Engineer: What surface of the target does this nanobody cover? The target is adenosylhomocysteine nucleosidase from Eubacteriales: MNKILIVSALYQEIEAVEHYIEGKSDWKKISANWYVNDKSKKEVFVKVLGVGKVNAAIGTTDAINQVNPDLIVNVGVAGGLDDKLSVGSLVIGTDYVQVDLKTILPENMPVINDTPDYIIEKLSEIAKKKALDYKTGRIATGDFVLYEGRKRRQIKREYNPLAFDMETAAVAQVATAKGIDFVGIRSFSDMANKKTITKLSSNIQKGKNQELRKKVFSEPVELILDYIDIA

The starting nanobody is: QVQLQESGGGLVQPGGSLRLSCAASGFTFPFALESWVRQAPGEGREWVSTIDRVSGSTYYADSVEGRFTIARDNVKNTLYLLMDSLKSDDTAVYYCARLEIYHGVPLDEYWGQGTQVTVSS

Co-folded model of the target and the binder:
């Protein structure tokens, strides 16, 4: 693979690309959103998509047409749905589902599995070497915010995902339609429950989560760029 | 051109009631917590109540639960705090605040200028 497209919903989720590259002599910035590793000759392109499935699909398609990538990587934050993981943990996606995509035949809900096993294995090796708290598994996507206990339990029961977000499965669907390999890498900003809302409300303007916020945003980016650097 | 403007403060006797309003304009990001926060003279800021803009779920500090009601008019894009059974220690400047969020991550935070509530016999 030679051209990597890294996408996220928000700039804050991808801003660490520039920080990573500024600290490395092997990397050059060609222009805004375009970087080359002089050692490996790999190219990295970045794109901010906007929030939600429609924005993700439009922005990913436009970026594919402009870049023609060999690999698409969706980075960002997600709600955690696994009882063994916590805020700051990572998920490396193995397959992707949209929980709000209904069909006439419910059994036709698309499961996208466009992440190659060798990518999952290599990212896992790096995550282990970095001593990250992580799992590999399913990422669920929907055009809504997930904090409600009943809905949370229903999604866990029906789809068995590790994480919930608003973009990843839409990006995966576009990648499959274009015949391009894909991986989603998400860190947990919250555990998709009411405690998230109560904590944010009670701590407004306190700044107590500044260090965790930086790590949560940067870790998916650092993981994929470490992978690219090793190749 | 994002703006939050509070109104409705004033002087009231203990046991009385007031309704605060906060008119919001210029905001385009949909995922937010909208809150009332108060500050008594010489004190730090104290969170009062929050409504989740998307779900409509409401949350209250223990000190005001059962007495205050937070509500939202989506058409007018206006946040309210209905304050009943007011006590002298409710005396404070009341601020309207909006915290944009993405999942569990706080993004941009916006504040109004405040409105004075004085509870005095």
């Amino acid at each position: 693979m030679n051209k990597i497209l890294i996408v996220s919903a928000l700039y804050q989720e991808i801003e660490a690309v520039e920080h990573y590259i500024e600290g490395k002599s092997d990397w050059k910035k060609i222009s805004a959103n375009w970087y080359v590793n002089d050692k490996s000759k790999k190219e990295v392109f970045v794109k901010v998509l906007g929030v939600g499935k429609v924005n993700a699909a439009i922005g990913t398609t436009d970026a594919i047409n402009q870049v023609n990538p060999d690999l698409i990587v969706n980075v960002g934050v997600a709600g955690g749905l696994d009882d063994k993981l916590s805020v700051g943990s990572l998920v490396i996606g193995t397959d992707y589902v949209q929980v709000d995509l209904k069909t006439i035949l419910p059994e036709n809900m698309p499961v996208i599995n466009d992440t190659p096993d060798y990518i999952i294995e290599k990212l896992s090796e790096i995550a282990k070497k970095k001593a990250l708290d992580y799992k590999t598994g399913r990422i669920a996507t929907g055009d809504f915010v997930l904090y409600e206990g009943r809905k949370r339990r229903q999604i866990k029961r029906e789809y068995n995902p590790l994480a919930f977000d608003m973009e990843t499965a839409a990006v995966a669907q576009v990648a499959t339609a274009k015949g391009i390999d894909f991986v989603g890498i998400r860190s947990f900003s919250d555990m998709a429950n009411k405690k998230t809302i109560t904590k944010l409300s009670s701590n407004i303007q306190k700044g107590k989560n500044q260090e965790l916020r930086k790590k949560v945003f940067s870790e998916p980016v650092e993981l994929i760029l470490d992978y690219i650097d090793i190749a | 051109q994002v703006q939050l403007q509070e109104s409705g403060g004033g002087l009231v006797q203990p046991g009385g009631s007031l309704r605060l309003s906060c008119a919001a304009s210029g905001f385009t990001f949909p995922f937010a917590l909208e809150s009332w926060v108060r500050q008594a003279p010489g004190e730090g800021r104290e969170w009062v109540s929050t409504i989740d803009r998307v779900s409509g779920s409401t949350y209250y500090a223990d000190s005001v639960e059962g007495r205050f009601t937070i509500a939202r008019d989506n058409v007018k894009n206006t946040l309210y705090l209905l304050m009943d059974s007011l006590k002298s220690d409710d005396t404070a400047v009341y601020y309207c605040a909006r915290l944009e969020i993405y999942h569990g991550v706080p993004l941009d935070e916006y504040w109004g200028q405040g409105t004075q509530v004085t509870v005095s016999s």

Analyst: It covers a patch of strands and loops with neighbouring helices. Numbering runs sequentially along each chain, not by an antibody scheme. The binder's CDR3 reaches target V77, E167 and D190, while its other loops and framework meet target V51, I197 and S201. The structures and binding effects may be plausible, but all are computed, not measured.

Engineer: What happens with L33I and Y102R together in the binder?

Analyst: The modelled interaction gets far weaker. In the parent sequence, the best design so far, CDR1's L33 rests on target I197 and L200, while CDR3's Y102 touches target L10, E13, V51 and V77 and hydrogen-bonds to E167. The candidate has no reliable placement, and neither mutation can be blamed alone.

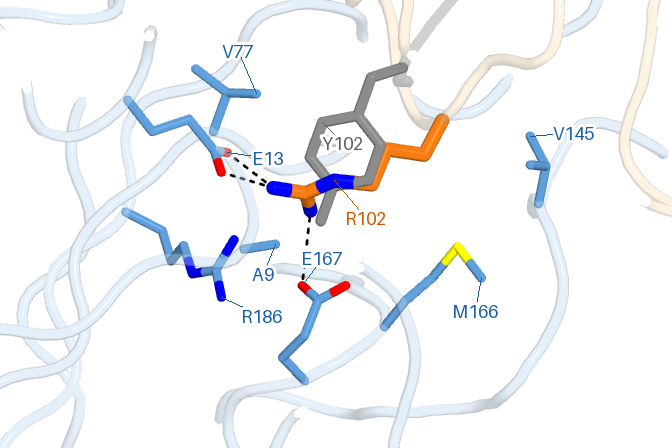
Y102R is shown with the old side chain gray, the new one orange, and target residues including E13, V77 and E167 blue. Each close-up shows one of several predicted models, with close polar atoms joined by dashes; the text counts only contacts that most of the models share.

Engineer: And P106L, in CDR3?

Analyst: That strengthens the modelled interaction. Proline lies against target L200, whereas leucine makes a backbone hydrogen bond to target R213. Binder L107 also gains a backbone bond to R213 and contact with target F217, although binder F29 leaves target V51. Removing proline's ring plausibly lets the backbone settle differently. This becomes the parent sequence.

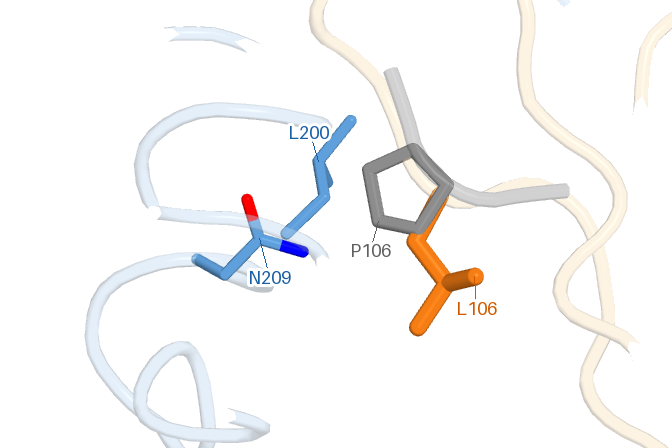
P106L appears beside target L200 and N209.

Engineer: How does V54I fare in CDR2?

Analyst: The modelled interaction weakens. Valine sits against target V145, but isoleucine finds no lasting partner, and binder L107 loses its new contacts. The extra carbon may fit poorly here, so valine stays.

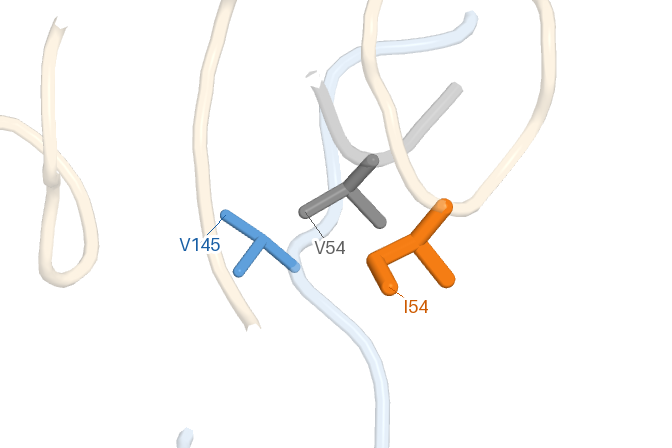
V54I is drawn with target V145.

Engineer: What about D52M with Y102V?

Analyst: This candidate's modelled interaction is much weaker. D52, in CDR2, only grazes target Y147 and I197, while binder Y102 supplies broad packing and the bond to target E167. No dependable bound arrangement emerges, and the two effects cannot be separated.

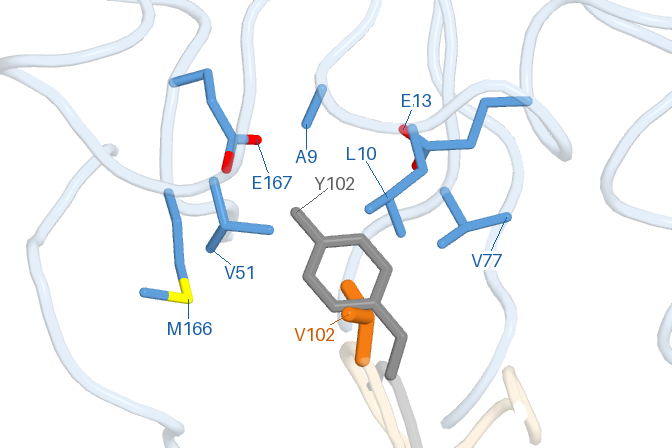
Y102V is shown among target L10, E13, V51, V77 and E167.

Engineer: What does H103N do in CDR3?

Analyst: It weakens the modelled interaction. Histidine fits against target V77, A78 and D165. Asparagine keeps the backbone bond to target Y147 and adds a hydrogen bond to V77's backbone, but gives up that packing. Binder L106 and L107 also lose their bonds to target R213, suggesting that the ring helps seat the loop.

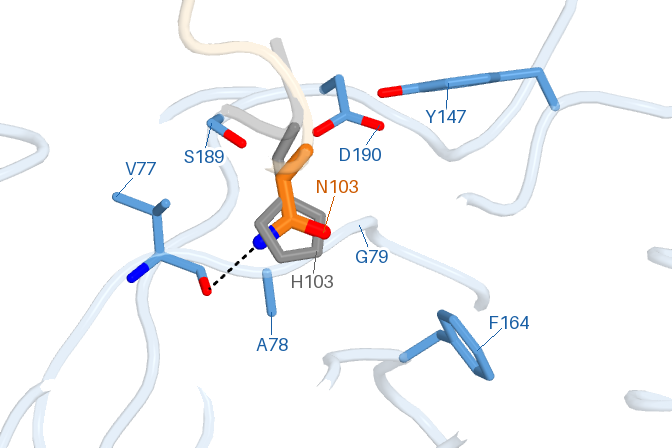
H103N appears with target V77, A78, Y147 and F164.

Engineer: And Y102N alone?

Analyst: The modelled interaction comes out weaker. Asparagine still touches target L10 and hydrogen-bonds to E13, but tyrosine's contacts with target V51, V77 and E167 disappear. A short amide probably cannot span the same space.

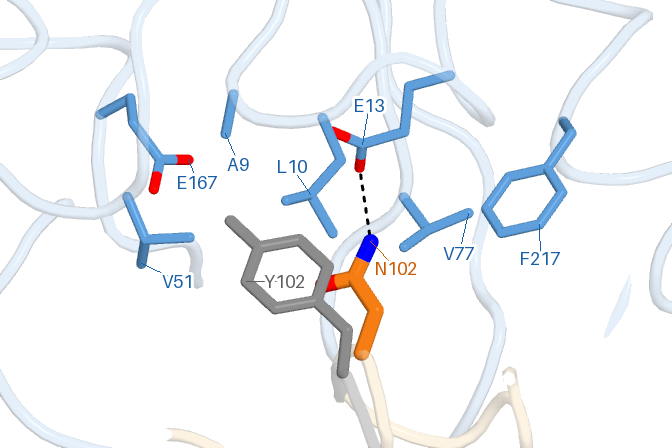
Y102N is drawn near target L10, E13, V77 and E167.

Engineer: What about Y102L?

Analyst: It makes the modelled interaction far weaker. Where tyrosine has its packing and its bond to target E167, leucine leaves the binder with no trustworthy placement. Leucine lacks both the ring and the hydroxyl, but there are no new contacts to show which matters in this parent sequence.

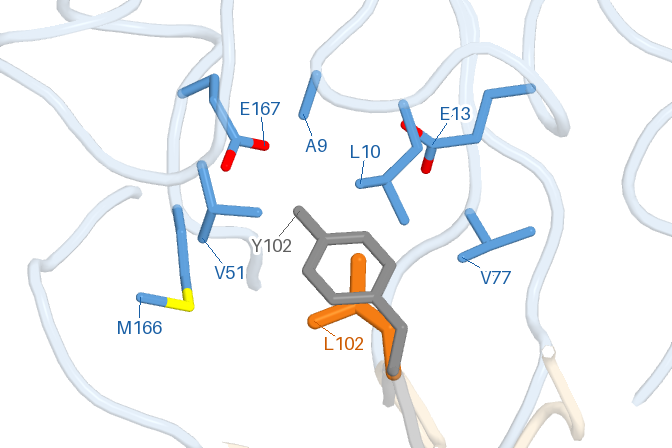
Y102L sits among target L10, V51, V77, M166 and E167.

Engineer: How does D52V do?

Analyst: The modelled interaction gets stronger. Aspartate hardly reaches target Y147 and I197, whereas valine settles against I197. Binder T50 also gains I197, framework W47 meets target T198, and binder S57 hydrogen-bonds to target E148. A small nonpolar group likely suits the neighbouring isoleucine better than a charge that prefers water. The parent sequence now carries P106L and D52V.

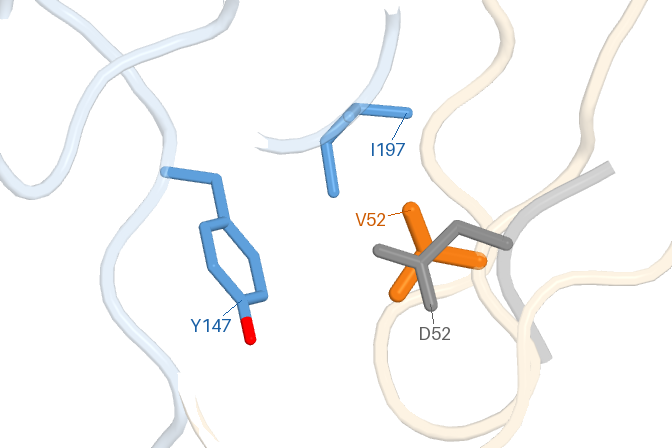
D52V is shown with target Y147 and I197.

Engineer: What comes of V52Y plus G104P?

Analyst: A far weaker modelled interaction. In the parent sequence, V52 touches target I197, and CDR3's G104 makes backbone bonds to target S189, D190 and N209. The candidate cannot be placed with confidence. Proline removes a backbone donor and tyrosine adds bulk, so either or both could be responsible.

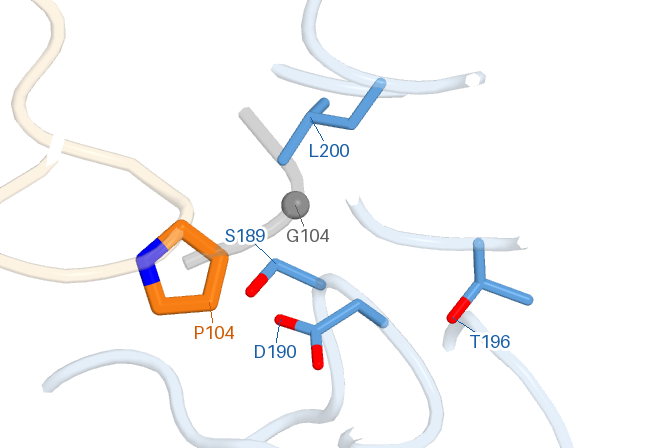
G104P appears beside target S189, D190, T196 and L200.

Engineer: And L106R?

Analyst: The modelled interaction becomes weaker. Leucine's backbone bonds, now to target N209 and R213, give way to arginine lying against target L200. Binder L107 loses its bond to R213 too. Proline also touched L200 without these bonds, so simply freeing the backbone seems insufficient: the side chain apparently influences how the loop sits.

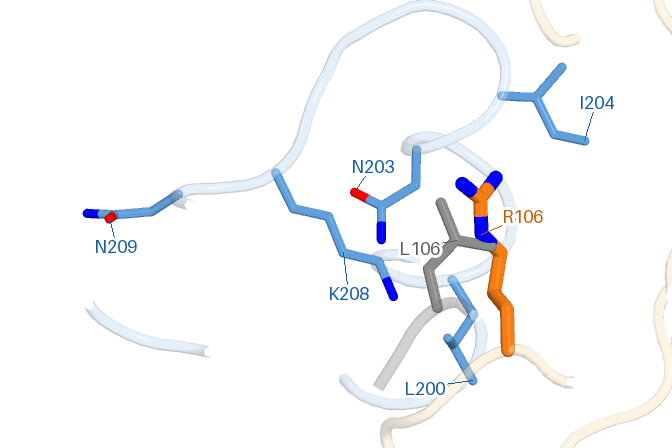
L106R is drawn with target L200, I204, K208 and N209.

Engineer: What does G104Y give?

Analyst: The modelled interaction weakens sharply. Tyrosine touches target V145, Y147, D190, T196 and I197, but glycine's backbone bonds vanish, as do the neighbouring contacts that arrived with D52V. Glycine probably lets the main chain approach closely, and added packing does not make up for losing that.

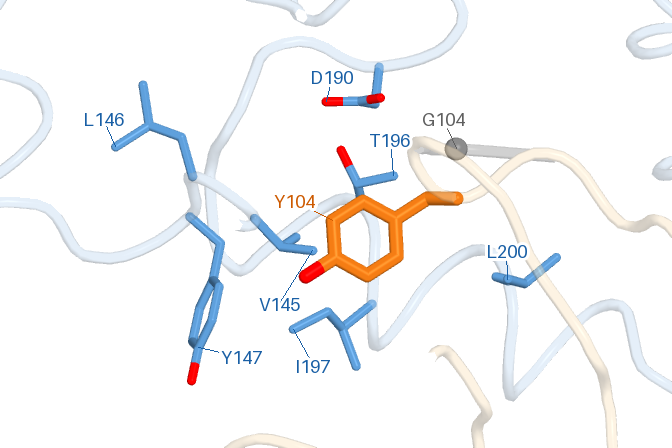
G104Y is shown among target V145, Y147, D190 and I197.

Engineer: How about L107K in CDR3?

Analyst: That weakens the modelled interaction. Leucine contacts target F217 and bonds through its backbone to R213, while lysine lies against target L10 instead. The bond from binder S57 to target E148 also goes. A positive charge may be unwelcome beside an arginine and a nonpolar ring.

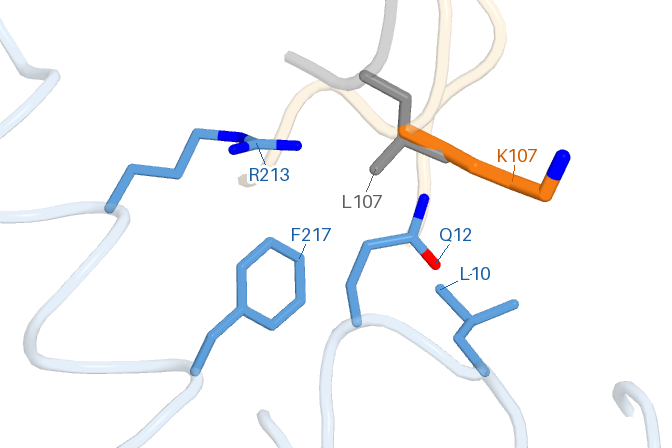
L107K appears near target L10, Q12, R213 and F217.

Engineer: What happens with I101V and Y102L together?

Analyst: The modelled interaction is essentially unchanged, and the parent sequence stays. At CDR3 position 101, valine touches target L200 as isoleucine does. L102 retains tyrosine's contacts with target L10, E13 and V77, but loses V51, M166 and the E167 bond. That bond is therefore not always needed. This candidate differs from the earlier Y102L candidate by both I101V and D52V, so neither alone can be credited for the tolerance.

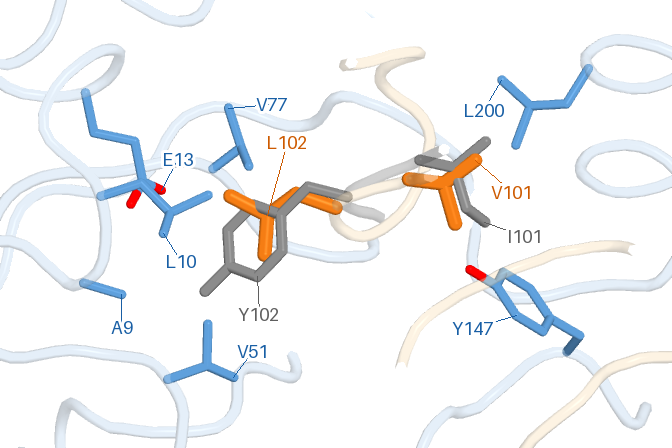
Y102L and I101V are drawn with target L10, E13, V77, Y147 and L200.

Engineer: And S35P with R53V?

Analyst: The modelled interaction grows stronger, and both mutations are kept. Position 35, in CDR1, only brushes target S201 as either serine or proline. Position 53, in CDR2, has no persistent target contact before or after. The contacts do not explain the gain, and each mutation's share is unknown.

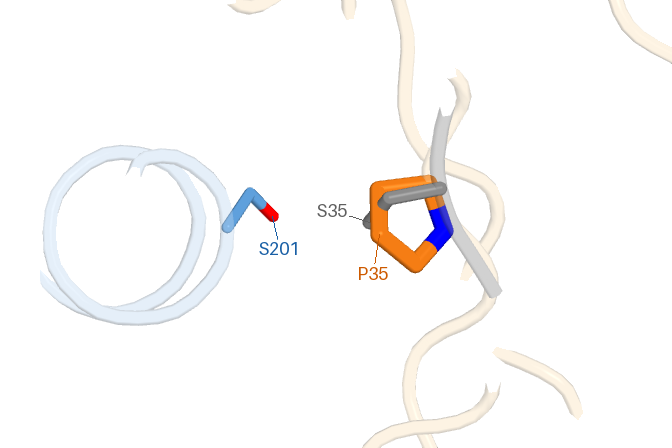
S35P is shown beside target S201.

Engineer: Which design is best overall?

Analyst: The one carrying S35P, D52V, R53V and P106L. Its modelled interaction is far stronger than the starting nanobody's, and its interface is confidently predicted. Its sequence is: QVQLQESGGGLVQPGGSLRLSCAASGFTFPFALEPWVRQAPGEGREWVSTIVVVSGSTYYADSVEGRFTIARDNVKNTLYLLMDSLKSDDTAVYYCARLEIYHGVLLDEYWGQGTQVTVSS

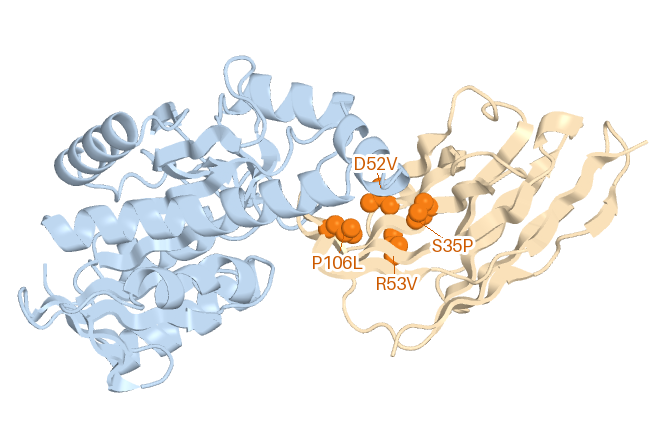
The whole final complex has the target in pale blue, the binder in pale orange, and side chains that differ from the start as orange spheres.

Engineer: So what does this target want from a binder?

Analyst: The predictions favor a CDR3 that combines packing with backbone hydrogen bonds. That means tyrosine at 102 to reach target V51, V77 and E167, histidine at 103 against target V77 and A78, and glycine at 104 beside target S189 and D190. Leucines are preferred at 106 and 107, near target R213. In CDR2, they favor compact nonpolar side chains, with valine at 52 against target I197 and at 54 against target V145. Binder F31, L33 and W47 add packing, though their individual preferences are untested, and P35 and V53 are supported only as a pair.

The predictions disfavor bulk at 104, positive charges at 106 or 107, asparagine at 102 or 103, and isoleucine at 54. Leucine at 102 is tolerated in one sequence background and very costly in another, so tyrosine is the safer predicted choice.